# Fitting a minibinder to the fimbrial chaperone YadV

An exposed β-strand poses a double chemical problem: its backbone offers hydrogen bonds that demand precise geometry, while its side chains present a mixture of oily and polar groups. Such a strand runs through this site on YadV, a fimbrial chaperone from Burkholderiaceae, and the binder is a 91-residue miniprotein. All structures and binding outcomes here are computed predictions, with no experiments behind them.

Target sequence: MNFLTRHSLAALYLLGALLSASAHANVVISGTRVIYPAEQREVSVKLTNEGDRPALMQAWIDSGNANESPEESAAPFMLTPPLARVEPGKGQTLRLVYLKEPLPVDRESVFYLNVLDIPPSARPGDEHNQLQVAFRTRIKIFFRPSGLHGDPDSAAEQLTWKLIRESSGAYTLECQNTSPYHVSLTEVRLQHGGQTEEGGVGMVAPNATFRFALKGLATLPTGPLELHYTSMNDYGAGVPHQTQIMP

Starting binder: MSKKEELLEAIVEAVKEKMKTEEFKKLDEEASKIGNSPTFLAILPQEKIFSPKKMKLKWENGETEVYVKVGSAEITFDDKEYYIQIYKRIK

Co-folded model of the target and the binder:
Amino acid sequence: MNFLTRHSLAALYLLGALLSASAHANVVISGTRVIYPAEQREVSVKLTNEGDRPALMQAWIDSGNANESPEESAAPFMLTPPLARVEPGKGQTLRLVYLKEPLPVDRESVFYLNVLDIPPSARPGDEHNQLQVAFRTRIKIFFRPSGLHGDPDSAAEQLTWKLIRESSGAYTLECQNTSPYHVSLTEVRLQHGGQTEEGGVGMVAPNATFRFALKGLATLPTGPLELHYTSMNDYGAGVPHQTQIMP
Amino acid sequence: MSKKEELLEAIVEAVKEKMKTEEFKKLDEEASKIGNSPTFLAILPQEKIFSPKKMKLKWENGETEVYVKVGSAEITFDDKEYYIQIYKRIK
């Protein structure tokens, strides 16, 4: 406390920004995704304020447009409470309730939980310029009908891949997902002749394809290519996979 | 200094640099015609495309604050990209 006091004035501008583990990374979502089994009446999501100051939390659900404001949400879920003050070291449980608007019964649907962690306002206002820093966490919600064929882990293993040359001359990896589950990929790497080409990050929707750009690949490699990819399971753990594709 | 403190310093510096640009000053002036508050909010979304033009925040005491976008910035810190959307309170 004493040593840091002399730096606090220079950090008043930074006080709202100086988040050594407290004010602006305060509210932590328990888990990195939510699985909503379609037959459940509600699902709970736990938030924890791990900081040493109160946090104002605003939460909302979007349908895939990350630019939806909290007021514009049209997702078929009720989220309670959408606003809360969370005291230091305390938790807040969000209740997510499906509103029974029609959704596909033969595949997963995806939605997104947003949590904006805002420091408390330093009113009574009429003061100098203040910069407050807020973090927005956005995690996936998978609405999962019962009776879907297979399981999420096998869906990731059963992805198929093609190397495609676009009309522009650029190369892409096309991933095909024939499962009823979304497959999230945090890493895609094509390995050939001691070189590794990065394909980046993506998510392949049920019964769909997704293309990963290979910016570093200039010419068509010969022979079998080794593909390494990492999927994200229901618990947020990375699962490595390896397969071979022919150019 | 911790990694988090270093990150916050980098964020604040990027916002300060953006606030010096002609583009920012123009948007700030336009926003000030609607409402001139000393409060700016920098939001760091996980996704680059989050950039609503207007934010409406409600507080526990029933007050509503309205923010309009006045800029954006990007930084790389510890091999990770951070996207910063900068808002001015107008109400």

Target residues are always marked as such; all others belong to the binder. Each mutant is made from, and compared with, the baseline, meaning the best design so far.

## Strand 1 and its surroundings

Problem: After L44A/K56A, does the binder hold the target more or less avidly?

Solution: Far less avidly, the prediction says. In the baseline, L44 in strand 1 pairs its backbone with target A134 and R136 and rests against target F135, while K56 in strand 2 forms a salt bridge with target E71. The mutant cannot be placed reliably, and either truncation could be responsible.

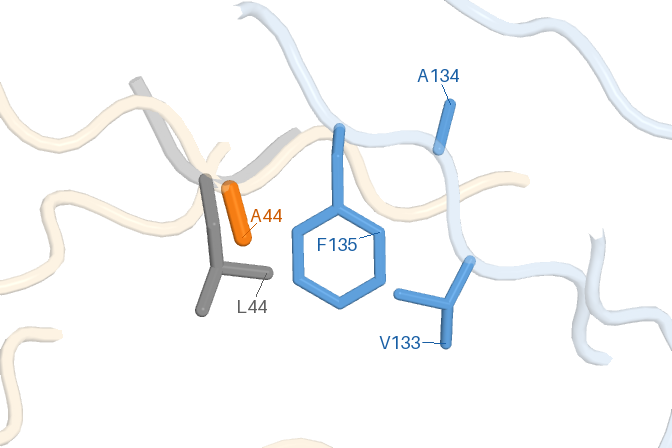
L44A beside target V133, A134 and F135, with the old side chain gray, the new one orange and the target blue. These views use one predicted model apiece and draw its polar contacts as dashes; only those that persist from model to model count as bonds in the text.

Problem: Would you keep P38L/R89Y or drop it?

Solution: Drop it; predicted binding suffers badly. Loop residue P38 lies against target E127 and H128 and shares a backbone hydrogen bond with target Q130, whereas R89 in strand 4 makes no lasting contact. No dependable binding mode remains. Losing proline's rigidity may matter, but that change is not isolated.

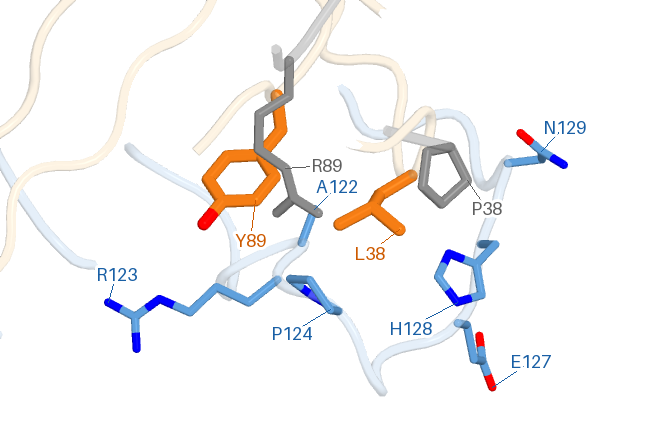
P38L/R89Y, with target P124, E127 and H128.

Problem: Is K16I/A42V a better binder than the baseline?

Solution: No, it is predicted to be poorer. K16 in helix 1 has no regular partner, but A42 in strand 1 bonds to the backbone of target Q132 and A134 and touches target V133. The mutant's placement is uncertain; valine may crowd the paired strands, though K16I could contribute.

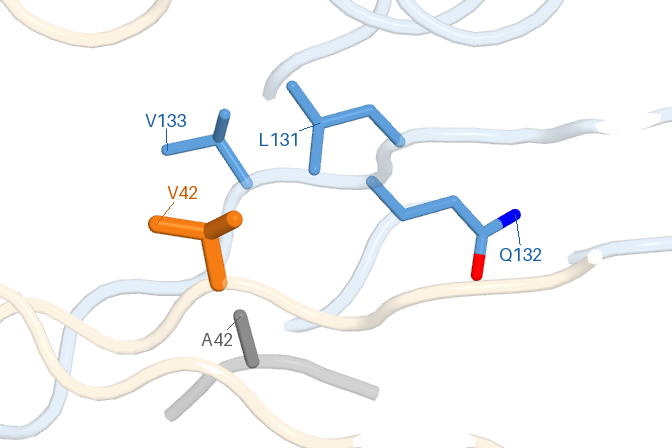
A42V near target L131, Q132 and V133.

## Strand 2 and the loops

Problem: Would you expect W59F to help the binder engage the target?

Solution: No, modelled engagement seems unaffected. The smaller ring in strand 2 still meets target L56 and also reaches target S121. Elsewhere, L7 gains target F135 while I49 loses its backbone hydrogen bond to target N67, perhaps an even trade.

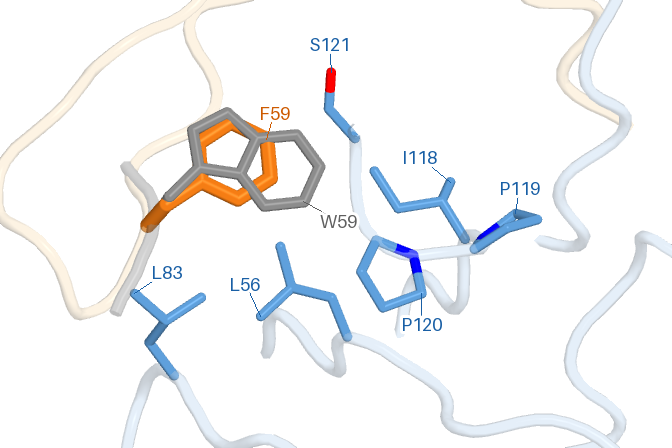
W59F among target L56, L83 and S121.

Problem: If P38L/L41V were made, would you call the result stronger or weaker?

Solution: Much weaker, as modelled. Originally P38 meets target E127 and H128, and L41 in strand 1 meets target Q132; the mutant has no trustworthy placement. Both mutants containing P38L fare badly, which casts suspicion on it without proving it responsible.

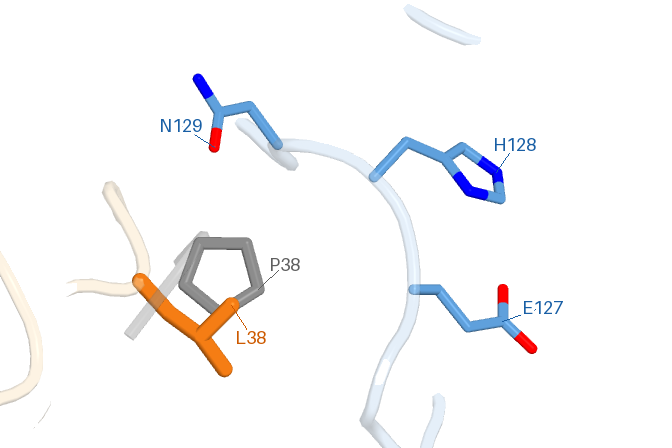
P38L laid onto the earlier design's pose, near target E127, H128 and N129.

Problem: After Q46E, does the binder bind more or less avidly?

Solution: Less avidly, by prediction. Loop residue Q46 contacts target T137 and hydrogen-bonds to the backbone of target R138. Glutamate retains only the backbone pairing with target R136, plausibly because a carboxylate cannot donate a hydrogen bond as an amide can. K4 gains a bond to target N26, but I49 and K58 lose contacts.

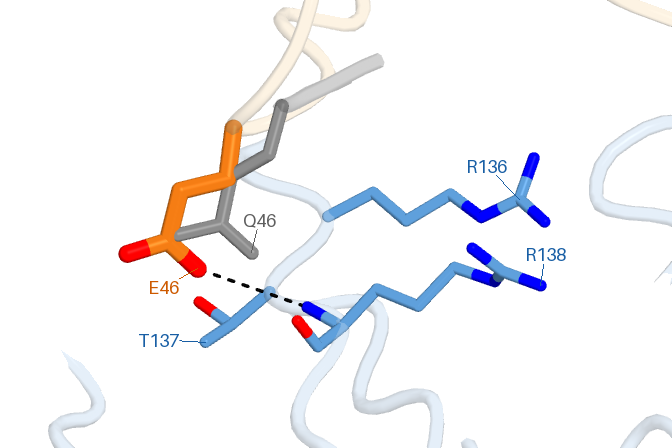
Q46E beside target R136, T137 and R138.

Problem: Would you keep or drop L57V/E60Y?

Solution: Drop it; computed binding suffers. L57 in strand 2 sits against target I118, which the shorter valine only grazes. In the following loop, tyrosine leans on target R85, which E60 only brushed. The binder shifts, separating I49 from target N67 and F50 from target R136. Neither change can be blamed alone.

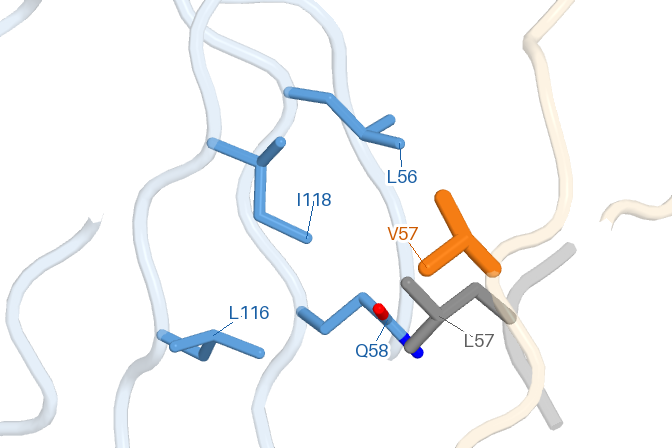
L57V among target L56, Q58, L116 and I118.

Problem: Is the S51W version a better binder than the baseline?

Solution: No, it is expected to be poorer. Loop residue S51 hydrogen-bonds through its backbone to target N67. With tryptophan, no convincing complex emerges, suggesting that the loop cannot accommodate so much bulk.

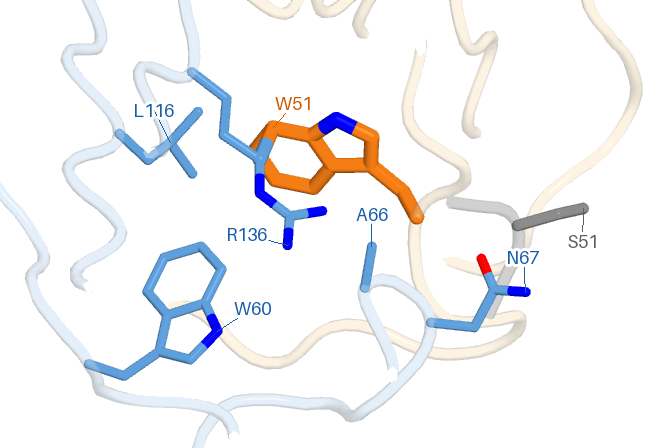
S51W near target W60, N67 and R136.

Problem: Would you expect S51F to help engagement?

Solution: No, it is predicted to hinder it. The serine backbone's bond to target N67 again gives way to an uncertain placement. Both aromatic replacements point to a preference for something small or polar here.

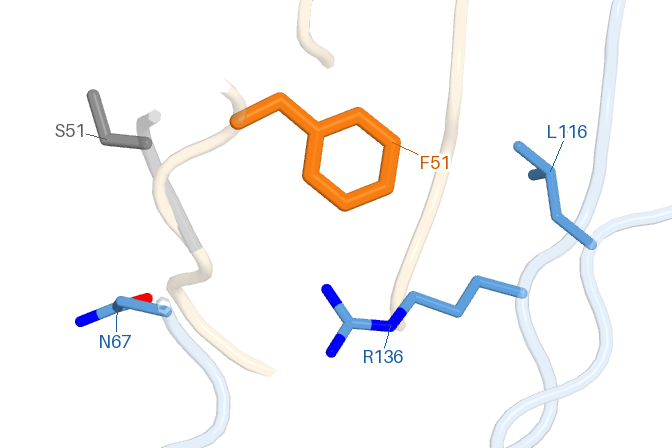
S51F near target N67, L116 and R136.

Problem: If W59N were made, would the binder be stronger or weaker?

Solution: Much stronger, by prediction, and W59N joins the baseline. Tryptophan rests on target L56, whereas asparagine only skims target L56 and L83. However, L57 trades target I118 for target P70 and L116, and E60 gains a salt bridge with target R85. Since phenylalanine makes no difference, removing the ring altogether may be what lets these neighbours settle.

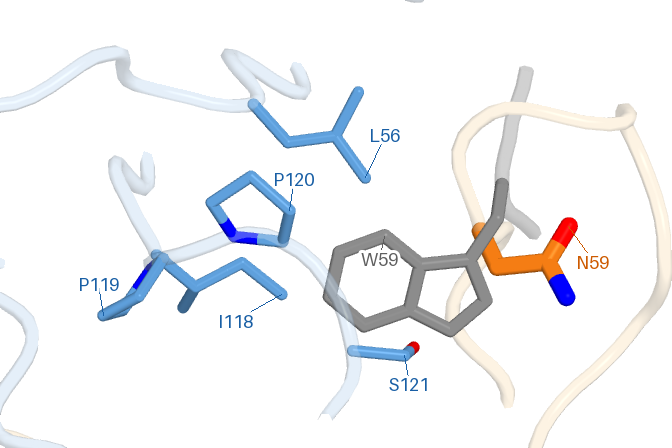
W59N beside target L56, I118 and P120.

## Across the sheet

Problem: After E65I, is the target held more or less avidly?

Solution: Apparently neither; predicted binding looks unchanged. Neither side chain at this strand 3 position touches the target consistently. L57 loses target P70 at no evident cost, and the baseline stays.

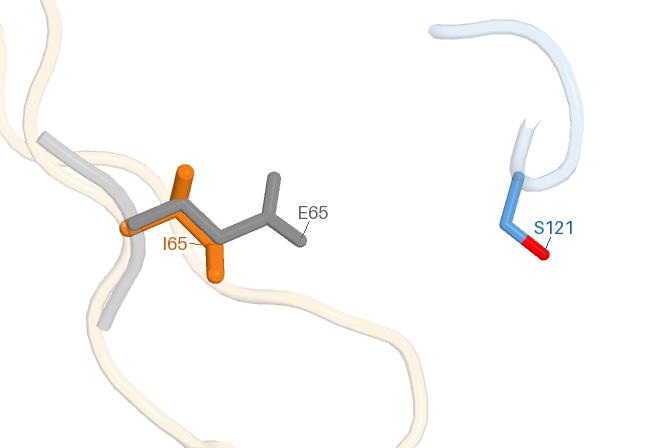
E65I, with target S121.

Problem: Would you keep A42Y or drop it?

Solution: Drop it; modelled binding falls sharply. Alanine tucks against target V133 amid the backbone pairing, while the tyrosine mutant finds no reliable fit. Together with the earlier mutant containing A42V, this suggests room for little beyond a methyl group.

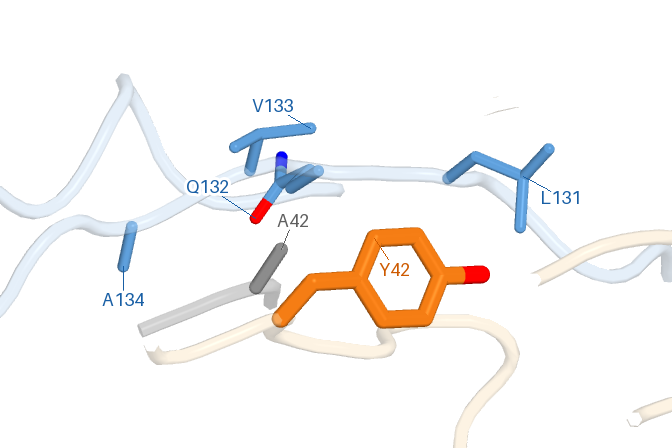
A42Y beside target Q132, V133 and A134.

Problem: Is L41I a better binder than the baseline?

Solution: No, they are predicted to be on par, so leucine stays. Isoleucine preserves the contact with target Q132 and adds target I118 and A134, while L57 loses target P70. Extra contacts need not bring an advantage.

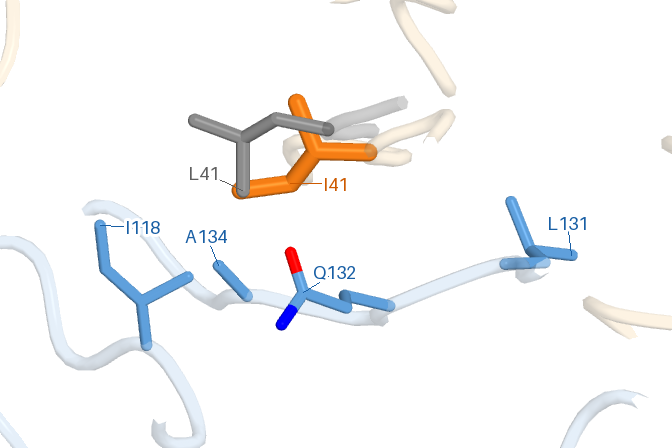
L41I among target I118, Q132 and A134.

Problem: Would you expect L44V to help the binder engage?

Solution: Yes, it is predicted to help, and it joins W59N in the baseline. Valine retains leucine's backbone bonds to target A134 and R136 and its contact with target F135, which K4 and L7 now reach too. A compact, β-branched side chain suits a strand and may let helix 1 approach.

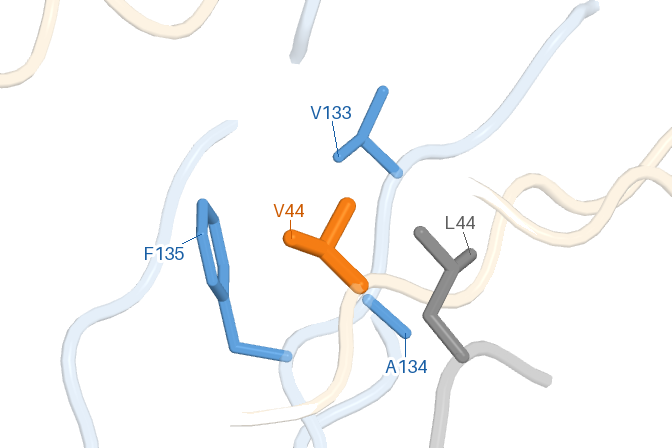
L44V beside target V133, A134 and F135.

## The start of strand 1, helix 1 and the central loop

Problem: If F40Y were made, would you call the result stronger or weaker?

Solution: Neither; computed binding is comparable, and phenylalanine stays. Both residues pair with target Q130 and Q132 through the backbone, which the added hydroxyl apparently leaves undisturbed.

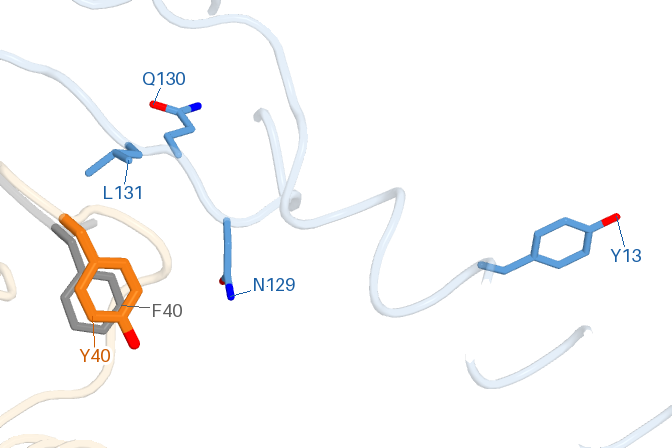
F40Y near target N129, Q130 and L131.

Problem: After L41A, does the binder bind more or less avidly?

Solution: Less avidly, the prediction suggests. Leucine presses against target Q132, whereas alanine scarcely reaches target L131 and Q132. Given that isoleucine is tolerated, this position probably needs a sizeable aliphatic side chain.

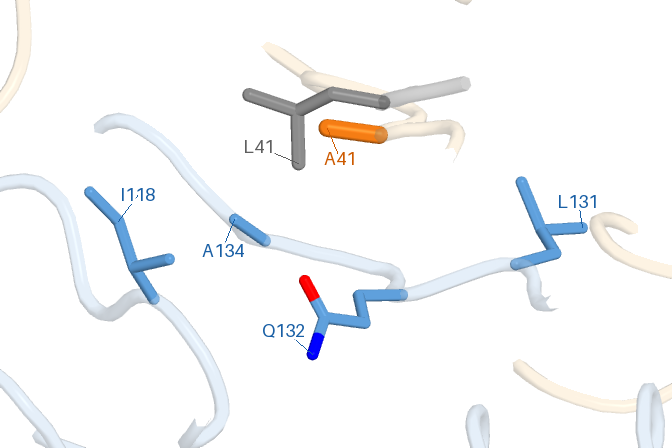
L41A among target I118, L131 and Q132.

Problem: Would you keep or drop T39Y?

Solution: Drop it; predicted binding suffers greatly. T39 in strand 1 lightly touches target Q130 and Q132, and tyrosine brushes only the latter. The binder moves: F50 gains target A66, but K4 loses target F135 and L8 loses target H24 and V133. The ring seems to disturb the helix's packing indirectly.

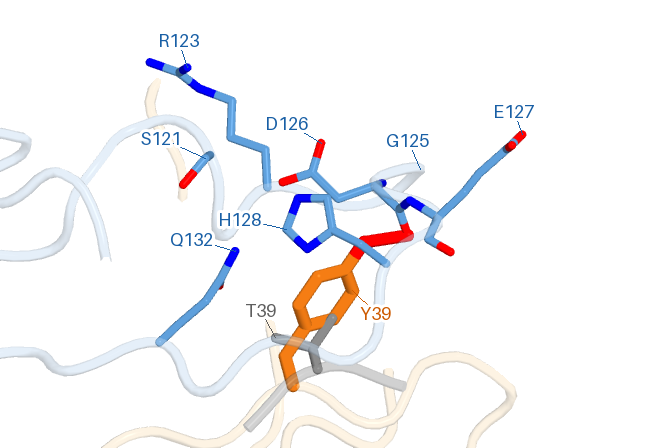
T39Y near target R123, H128 and Q132.

Problem: Is V12F/F50Q a better binder than the baseline?

Solution: Yes, it is predicted to be better, and both changes are kept. In helix 1, V12 contacts target S22 and L131, while phenylalanine covers target L131 and V133. In the loop, F50 only grazes target A66 and N67, while glutamine hydrogen-bonds to the latter. K4 and L7 lose target F135. The new packing, the new bond or both could explain the gain.

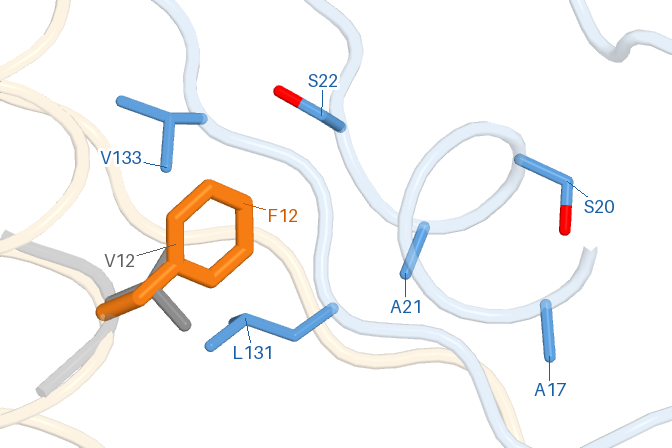
V12F near target S22, L131 and V133.

## The interface as a whole

The best design carries V12F/L44V/F50Q/W59N and is predicted to bind far better than the start.

Its sequence: MSKKEELLEAIFEAVKEKMKTEEFKKLDEEASKIGNSPTFLAIVPQEKIQSPKKMKLKNENGETEVYVKVGSAEITFDDKEYYIQIYKRIK

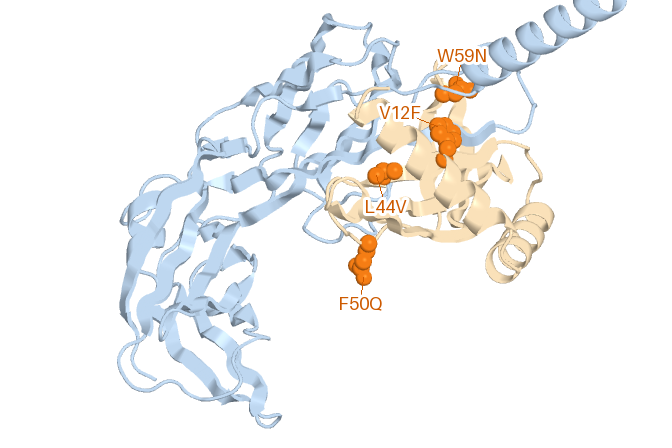
The final complex, with the target pale blue, the binder pale orange and side chains that differ from the start as orange spheres.

The predictions favor a binder whose backbone, at positions 38, 40, 42, 44 and 46, pairs with the target strand from Q130 to R136. Along it, they prefer leucine or isoleucine at 41, alanine at 42, valine at 44 and glutamine at 46, with proline the cautious choice at 38. Hydrophobic L8, I11, F12 and V15 in the helix together cover target L131, V133 and F135.

Beyond that strand, the favored design offers Q50 and the backbone of a small S51 to target N67, and sets L57 against target L116. It has asparagine rather than a ring at 59, with E60 bridging to target R85. The predictions argue against aromatic bulk at 39, 42 or 51, against trimming 41 to alanine, and against glutamate at 46.